Side-chain preferences of a minibinder against an Hpt protein

The target is an Hpt (histidine phosphotransfer) protein from Alphaproteobacteria, or possibly one domain of it.

Target sequence: MIQDQTEAPKVDVAHLRRMAMDDDALMAEVLAIFRNQGEQWQKLLDPEVTTPDWLVAAHTIKGSSVSIGAWELAQICGAAENAAQTRMLSRDEKYIYREEIMQAFDQALQEVAKIEHQLAIKSLKS

The site is largely helical. It combines the nonpolar target residues M19, M21, L26, V30, I33 and L44 with the polar N36, Q37 and Q40, the charged E29 and K43, and a stretch of small side chains from T60 to S67. A 63-residue minibinder meets this surface with its second and third helices.

Starting binder sequence: MSEDEKTLERIRERAKGDDPVSQFFAADLLVLEAIRKKHGEGEAYQEFMKAVVRVGKKILENE

A model of the two together, with the target as the first chain:
């Protein structure tokens, strides 16, 4: 449903900048690492592993999201983490949570791409 | 021990905290291990490991 005409950015640039100590090159490198981490997330959230092992993956992806200021992705990972902490998840439940996490990751990557573009333009003007 | 391996060891120790930097490093290490298990320590592993080491060194030196 469309109830929000404008959305907050999926990545909190002020937080990212603080983590990267106001270093534009470091920001770009952190974002590149974040993108590369994501290539493994679907495999790490393997529905076939035990819930405790799956929990470790969800917790870790939440932490990475928090580290760069991807708060909505972190919230979605946190919901998956909470579910895995309170009960044994079925294989289907792990699939559903993984799908939600990967959708939120794709949205965060759209914002990452915008930030990477802005940083590249800025480096050309300096 | 290579300079990269020394830096990775510092990253592993730093990853034990609960702050944003620790959370970032913990994710890097989990992903690096996933790459190693599936593809070994070839080009993909080396490229990601070197990026993690480069970023990690800058963060660790400026804390």
């Amino acid at each position: 449903m469309i109830q929000d005409q404008t959305e907050a950015p999926k990545v909190d640039v002020a937080h990212l900048r603080r983590m990267a100590m106001d270093d534009d090159a470091l920001m770009a490198e952190v974002l590149a690492i974040f993108r590369n981490q994501g290539e493994q997330w679907q495999k790490l959230l393997d529905p076939e592993v035990t819930t405790p092992d799956w929990l470790v993956a969800a917790h870790t992806i939440k932490g990475s999201s928090v580290s760069i200021g991807a708060w909505e992705l972190a919230q979605i990972c946190g919901a998956a983490e909470n579910a895995a902490q309170t009960r044994m998840l079925s294989r289907d439940e792990k699939y559903i949570y993984r799908e939600e996490i990967m959708q939120a990751f794709d949205q965060a990557l759209q914002e990452v791409a915008k930030i990477e573009h802005q940083l590249a333009i800025k480096s050309l003007k300096s | 021990m290579s300079e990269d391996e020394k830096t990775l060891e510092r990253i592993r120790e730093r990853a034990k905290g609960d702050d944003p930097v620790s959370q970032f490093f913990a994710a890097d290490l989990l992903v690096l291990e996933a790459i190693r298990k599936k593809h070994g320590e070839g080009e993909a592993y080396q490229e990601f490991m070197k990026a993690v080491v480069r970023v990690g060194k800058k963060i660790l030196e400026n804390e």

Every structure and outcome described here is computed, and none is a laboratory measurement. Each mutant carries one or more swaps in the binder and is compared with the reference, the best design up to that point.

For the L30E/R54K mutant, the predicted strength of binding shrinks sharply. In the reference, binder L30 rests on target L44 and T60, and binder R54 forms a salt bridge with target E29. The mutant cannot be placed with confidence. Glutamate may be costly beside a nonpolar patch, and lysine keeps the charge but shortens the reach, though the two effects cannot be separated.

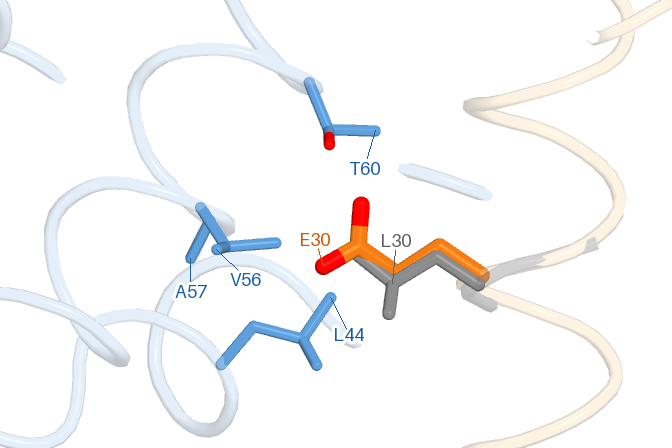
L30E, laid onto the earlier pose near target L44 and T60, with the old side chain gray, the new one orange and target residues blue. These views use one predicted model apiece and draw its polar contacts as dashes; the discussion ignores those that don't recur across predictions.

The computed effect of H39D on binding is favorable, and this mutant becomes the reference. Neither histidine nor aspartate at this helix 2 position keeps a steady contact with the target, so the contacts do not explain the gain.

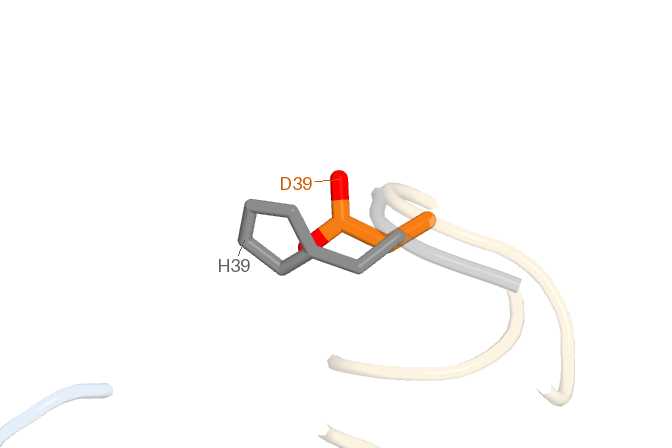
H39D, with no target residue close enough to be drawn.

V21F has essentially no predicted effect on binding and is not kept. The helix 2 valine only grazes target M19, whereas phenylalanine lies against it. Binder V52 and R54 gain packing against target I33 and E29, but binder P20 and A34 lose target H15 and L44. The gains and losses may simply cancel.

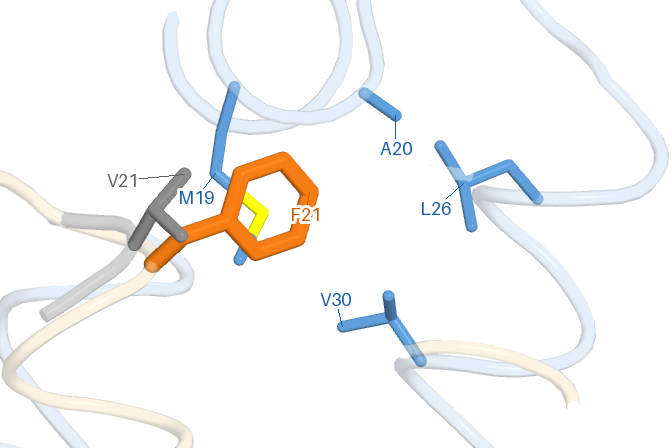
V21F near target M19, L26 and V30.

For A51V, modelled binding shows a large loss relative to the reference. Alanine and valine both touch target I33 from helix 3, but in the mutant binder F24 picks up target S67 and I68 while binder I35 leaves target Q40. The branched side chain probably needs more room than I33 allows and displaces the binder.

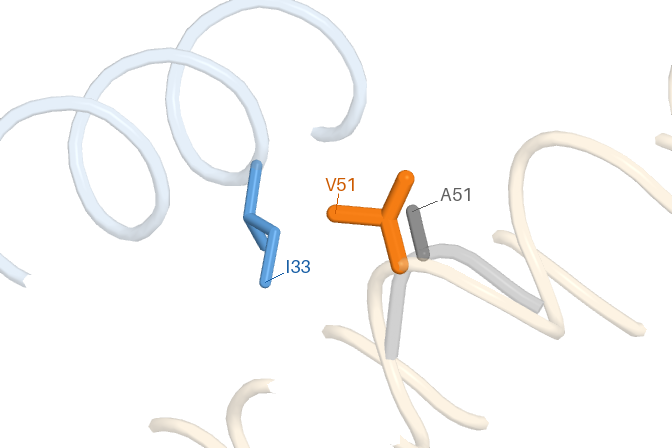
A51V beside target I33.

Once F48L is made, the predicted interaction with the target is weakened. The phenylalanine in helix 3 covers target I33 and N36, while leucine reaches Q37 instead. Among other shifts, binder L30 loses target L44. The smaller side chain seems unable to replace the broad face of the ring.

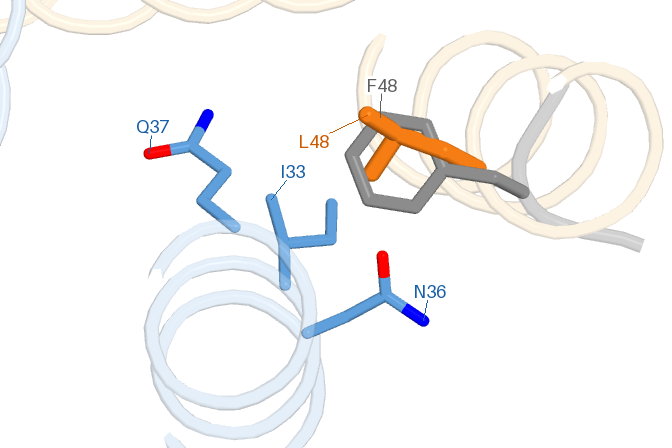
F48L with target I33, N36 and Q37.

In the model, binding after L30M/V55N moves steeply downward. In the reference, binder L30 meets target L44 and T60, and binder V55 sits among target L26, E29 and I33. No reliable arrangement emerges for the mutant. Asparagine brings a polar amide into a mostly nonpolar setting, a plausible cause, but the flexible methionine may also contribute.

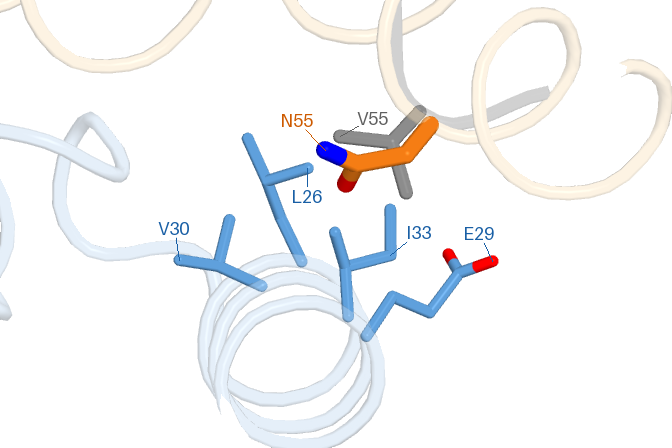
V55N, laid onto the earlier pose, with target L26, E29, V30 and I33.

With P20L/Q23R, the expected strength of binding falls greatly. Near the start of helix 2, leucine keeps the proline's contact with target H15 and adds V66 and S67, while arginine keeps the glutamine's contact with target G63 but loses V66. Proline may help set the start of the helix, and arginine's charge finds no partner, although neither swap is isolated. Added contacts are evidently no guarantee of a better prediction.

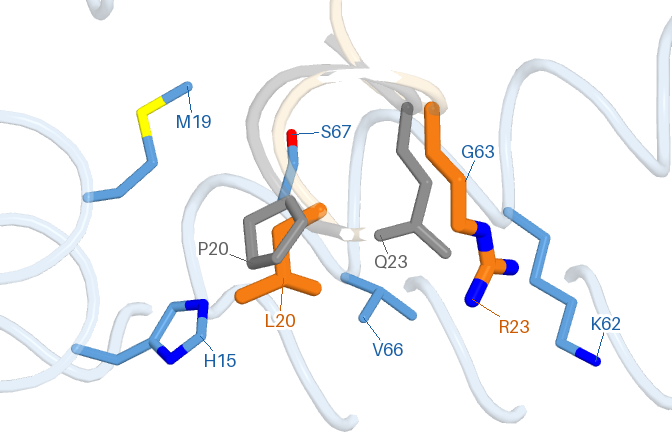
P20L and Q23R with target H15, G63, V66 and S67.

The predicted effect of A27L is strongly detrimental. The helix 2 alanine lies against target S64, and leucine extends to Q37, W41, T60 and I61 as well. The neighborhood rearranges: binder D18 gains a hydrogen bond to target H59, but binder P20, Q23 and L30 lose target H15, V66 and L44, respectively. Leucine appears to act as a wedge where the helices would otherwise sit close.

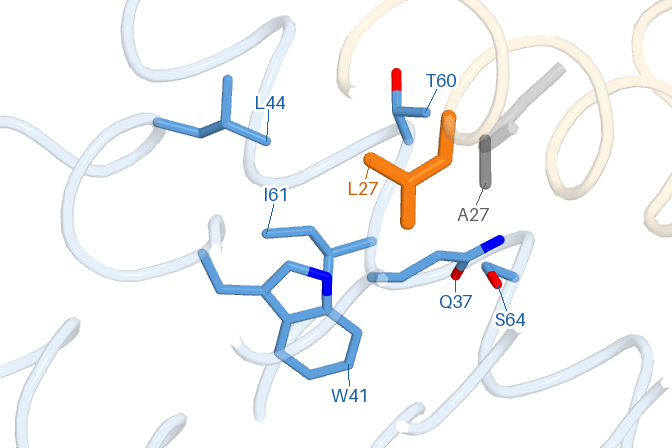
A27L among target Q37, W41, T60, I61 and S64.

K38E/N62S is computed to favor binding, and both swaps pass into the reference. Binder K38, in helix 2, lies near the like charge of target K43, and glutamate turns this pairing into a salt bridge. At the end of helix 3, serine touches target M21 just as asparagine does. The charge reversal is the more obvious chemical explanation, but the gain belongs to the pair.

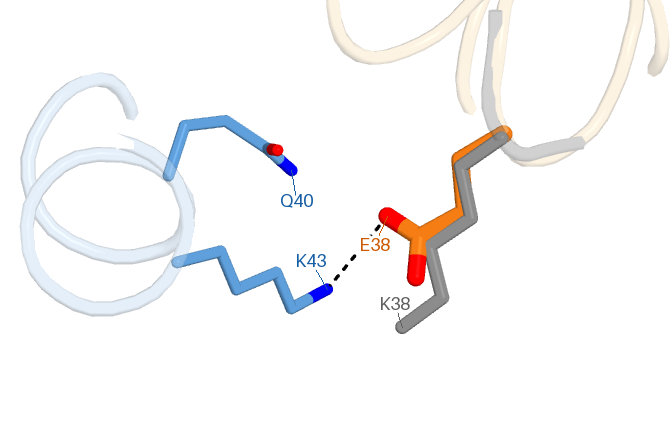
K38E with target Q40 and K43.

For K58H, predicted binding shows a loss against the reference. The helix 3 lysine lies along target L26 and forms a salt bridge with E29. Histidine keeps L26 but trades the bridge for a hydrogen bond to target D23. A shorter, mostly neutral side chain probably serves this acidic area less well.

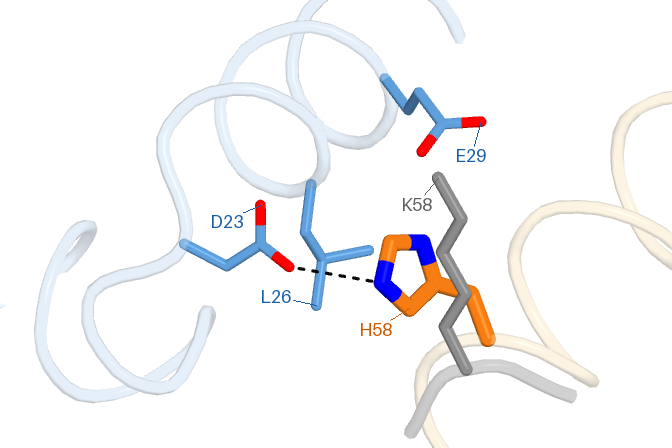
K58H with target D23, L26 and E29.

Once D28Y is made, the modelled interaction is severely undermined. The aspartate in helix 2 forms a hydrogen bond with target Q37, and with tyrosine the binder has no dependable placement. The loss of this bond, the bulk of the ring or both could be responsible.

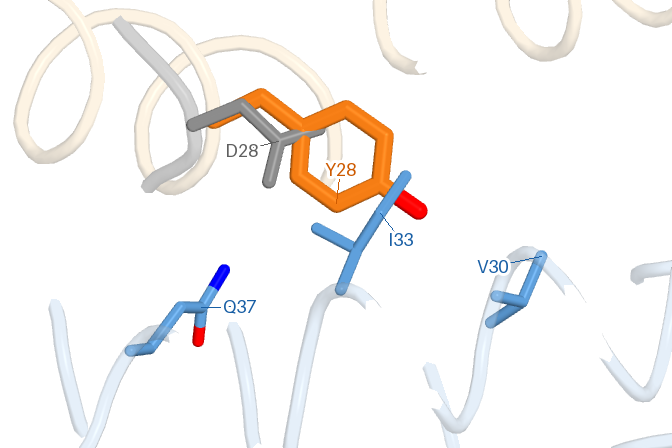
D28Y near target V30, I33 and Q37.

After L30I/A51V/R54F, computed binding moves far downward. The swaps alter the binder residues facing target L44 and T60, I33, and E29, respectively, and the resulting complex is too uncertain to interpret. Phenylalanine cannot form the salt bridge to E29, but A51V is already damaging alone, so little can be concluded about the other two swaps.

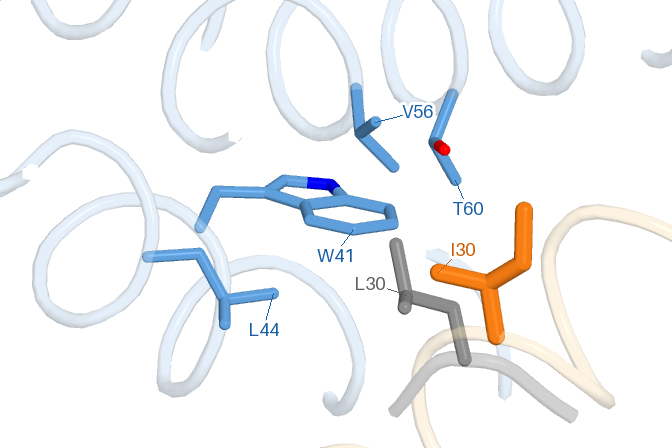
L30I with target W41, L44, V56 and T60.

For K58R, the predicted strength of binding stays about the same, and the reference keeps lysine. Arginine still lies along target L26, with its salt bridge now going to target D23 instead of E29. Taken with the histidine mutant, this suggests that a long cationic side chain matters more than which acid it reaches.

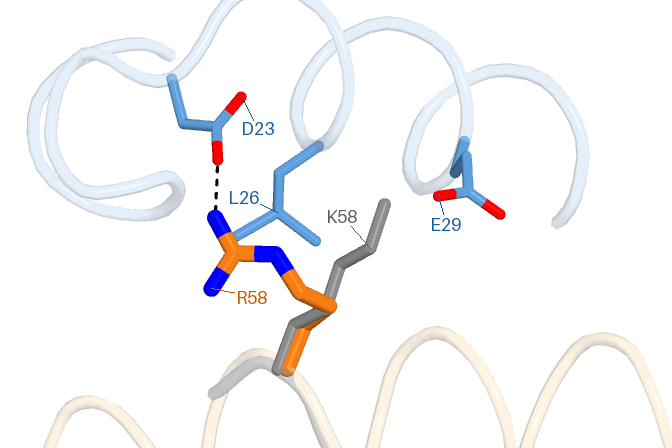
K58R with target D23, L26 and E29.

The modelled effect of F24Y is highly detrimental. Binder F24, in helix 2, nestles against target M19, V30 and I33. Tyrosine keeps M19 but meets S67 in place of the other two, and binder P20 and I59 lose target S67 and L26. The added hydroxyl likely fits poorly in this nonpolar patch and shifts the ring away.

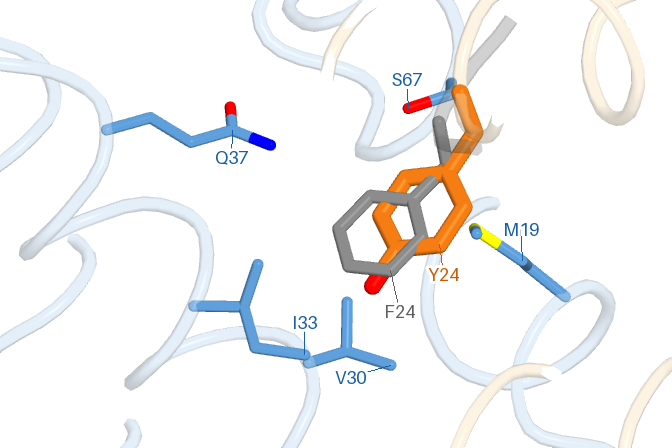
F24Y with target M19, V30, I33 and S67.

F48E is predicted to be unfavorable for binding. Glutamate only brushes target I33 and N36, which phenylalanine covers, and binder P20 loses target S67. Since the nonpolar leucine also falls short here, the missing ring is a likelier common cause than charge alone.

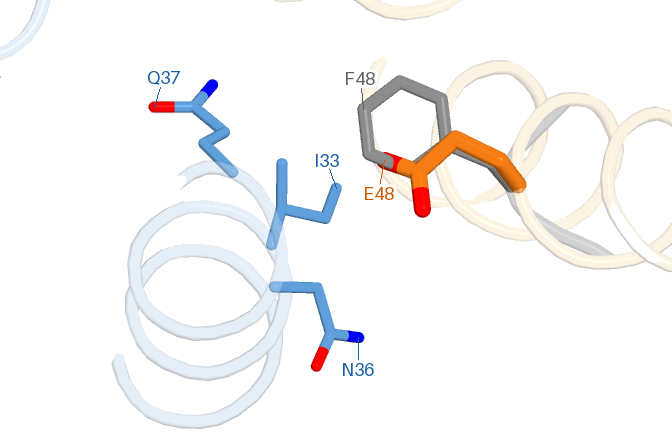
F48E with target I33, N36 and Q37.

For Q23I/F48I/R54D, expected binding shows a large loss relative to the reference. The original binder residues meet target G63 and V66, I33 and N36, and E29, respectively, and the mutant settles into no trustworthy position. It lacks the ring at 48 and puts an acid where arginine pairs with target E29. Either could hurt, and the part played by Q23I remains unknown.

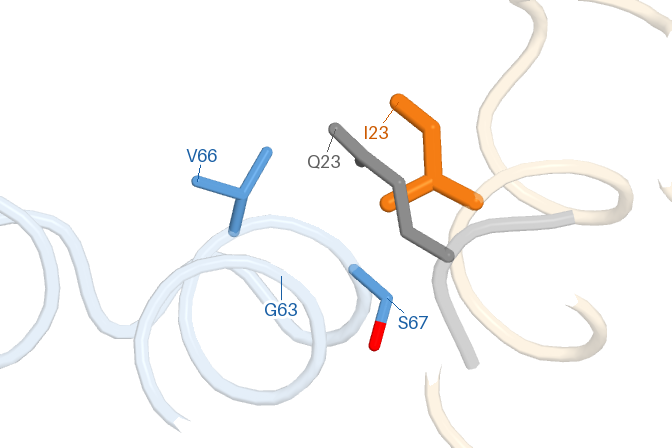
Q23I with target G63, V66 and S67.

Once Q23F/L30V/S62N is made, the predicted interaction is strengthened, and the mutant becomes the reference. Phenylalanine takes over the glutamine's contacts with target G63 and V66, where the absence of a glycine side chain may leave room for a flat ring. The binder's new V30 keeps target T60 but gives up L44, the restored asparagine still touches target M21, and binder F48 gains target Q37. No single swap can be credited, but leucine at 30 is evidently dispensable in this combination.

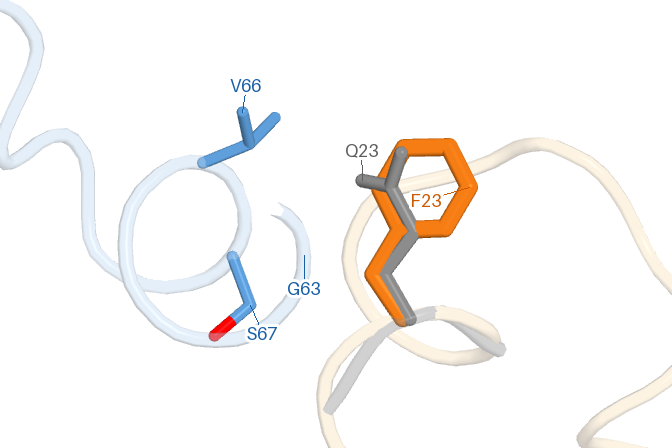
Q23F with target G63, V66 and S67.

This mutant is the best design overall, with a confidently modelled interface and predicted binding far better than at the start. It carries Q23F/L30V/K38E/H39D, position 62 having returned to asparagine.

Final binder sequence: MSEDEKTLERIRERAKGDDPVSFFFAADLVVLEAIRKEDGEGEAYQEFMKAVVRVGKKILENE

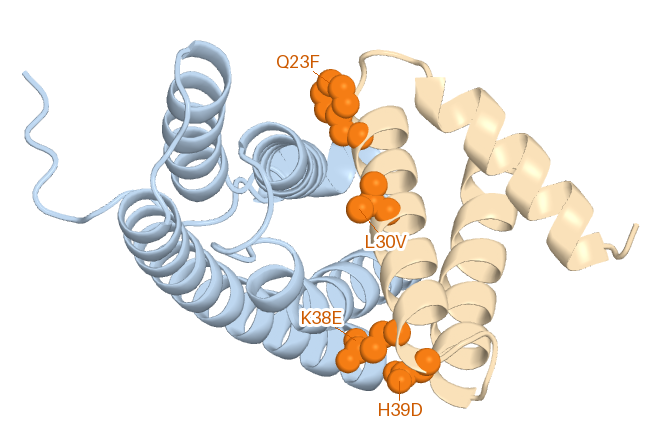
The whole final complex, with the target pale blue, the binder pale orange and the side chains that differ from the start as orange spheres.

The predictions favor a binder with a closely fitted nonpolar center. Phenylalanine suits binder position 24, against target M19, V30 and I33, and position 48, against target I33 and N36. Alanine suits positions 27 and 51, opposite target S64 and I33, and D28 supplies a hydrogen bond to target Q37. With less direct evidence, the models also favor proline at 20, phenylalanine at 23 and valine at 30 and 55.

Around this center, the predictions favor complementary charge: lysine or arginine at binder position 58 near target E29 and D23 and, judging from combined swaps, arginine at 54 by target E29 and glutamate at 38 by target K43. Aspartate at 39 is preferred to histidine without an evident partner. The changes to avoid are added bulk at 27 or 51, tyrosine at 24 or 28, removal of the ring at 48 and loss of the long positive side chain at 58.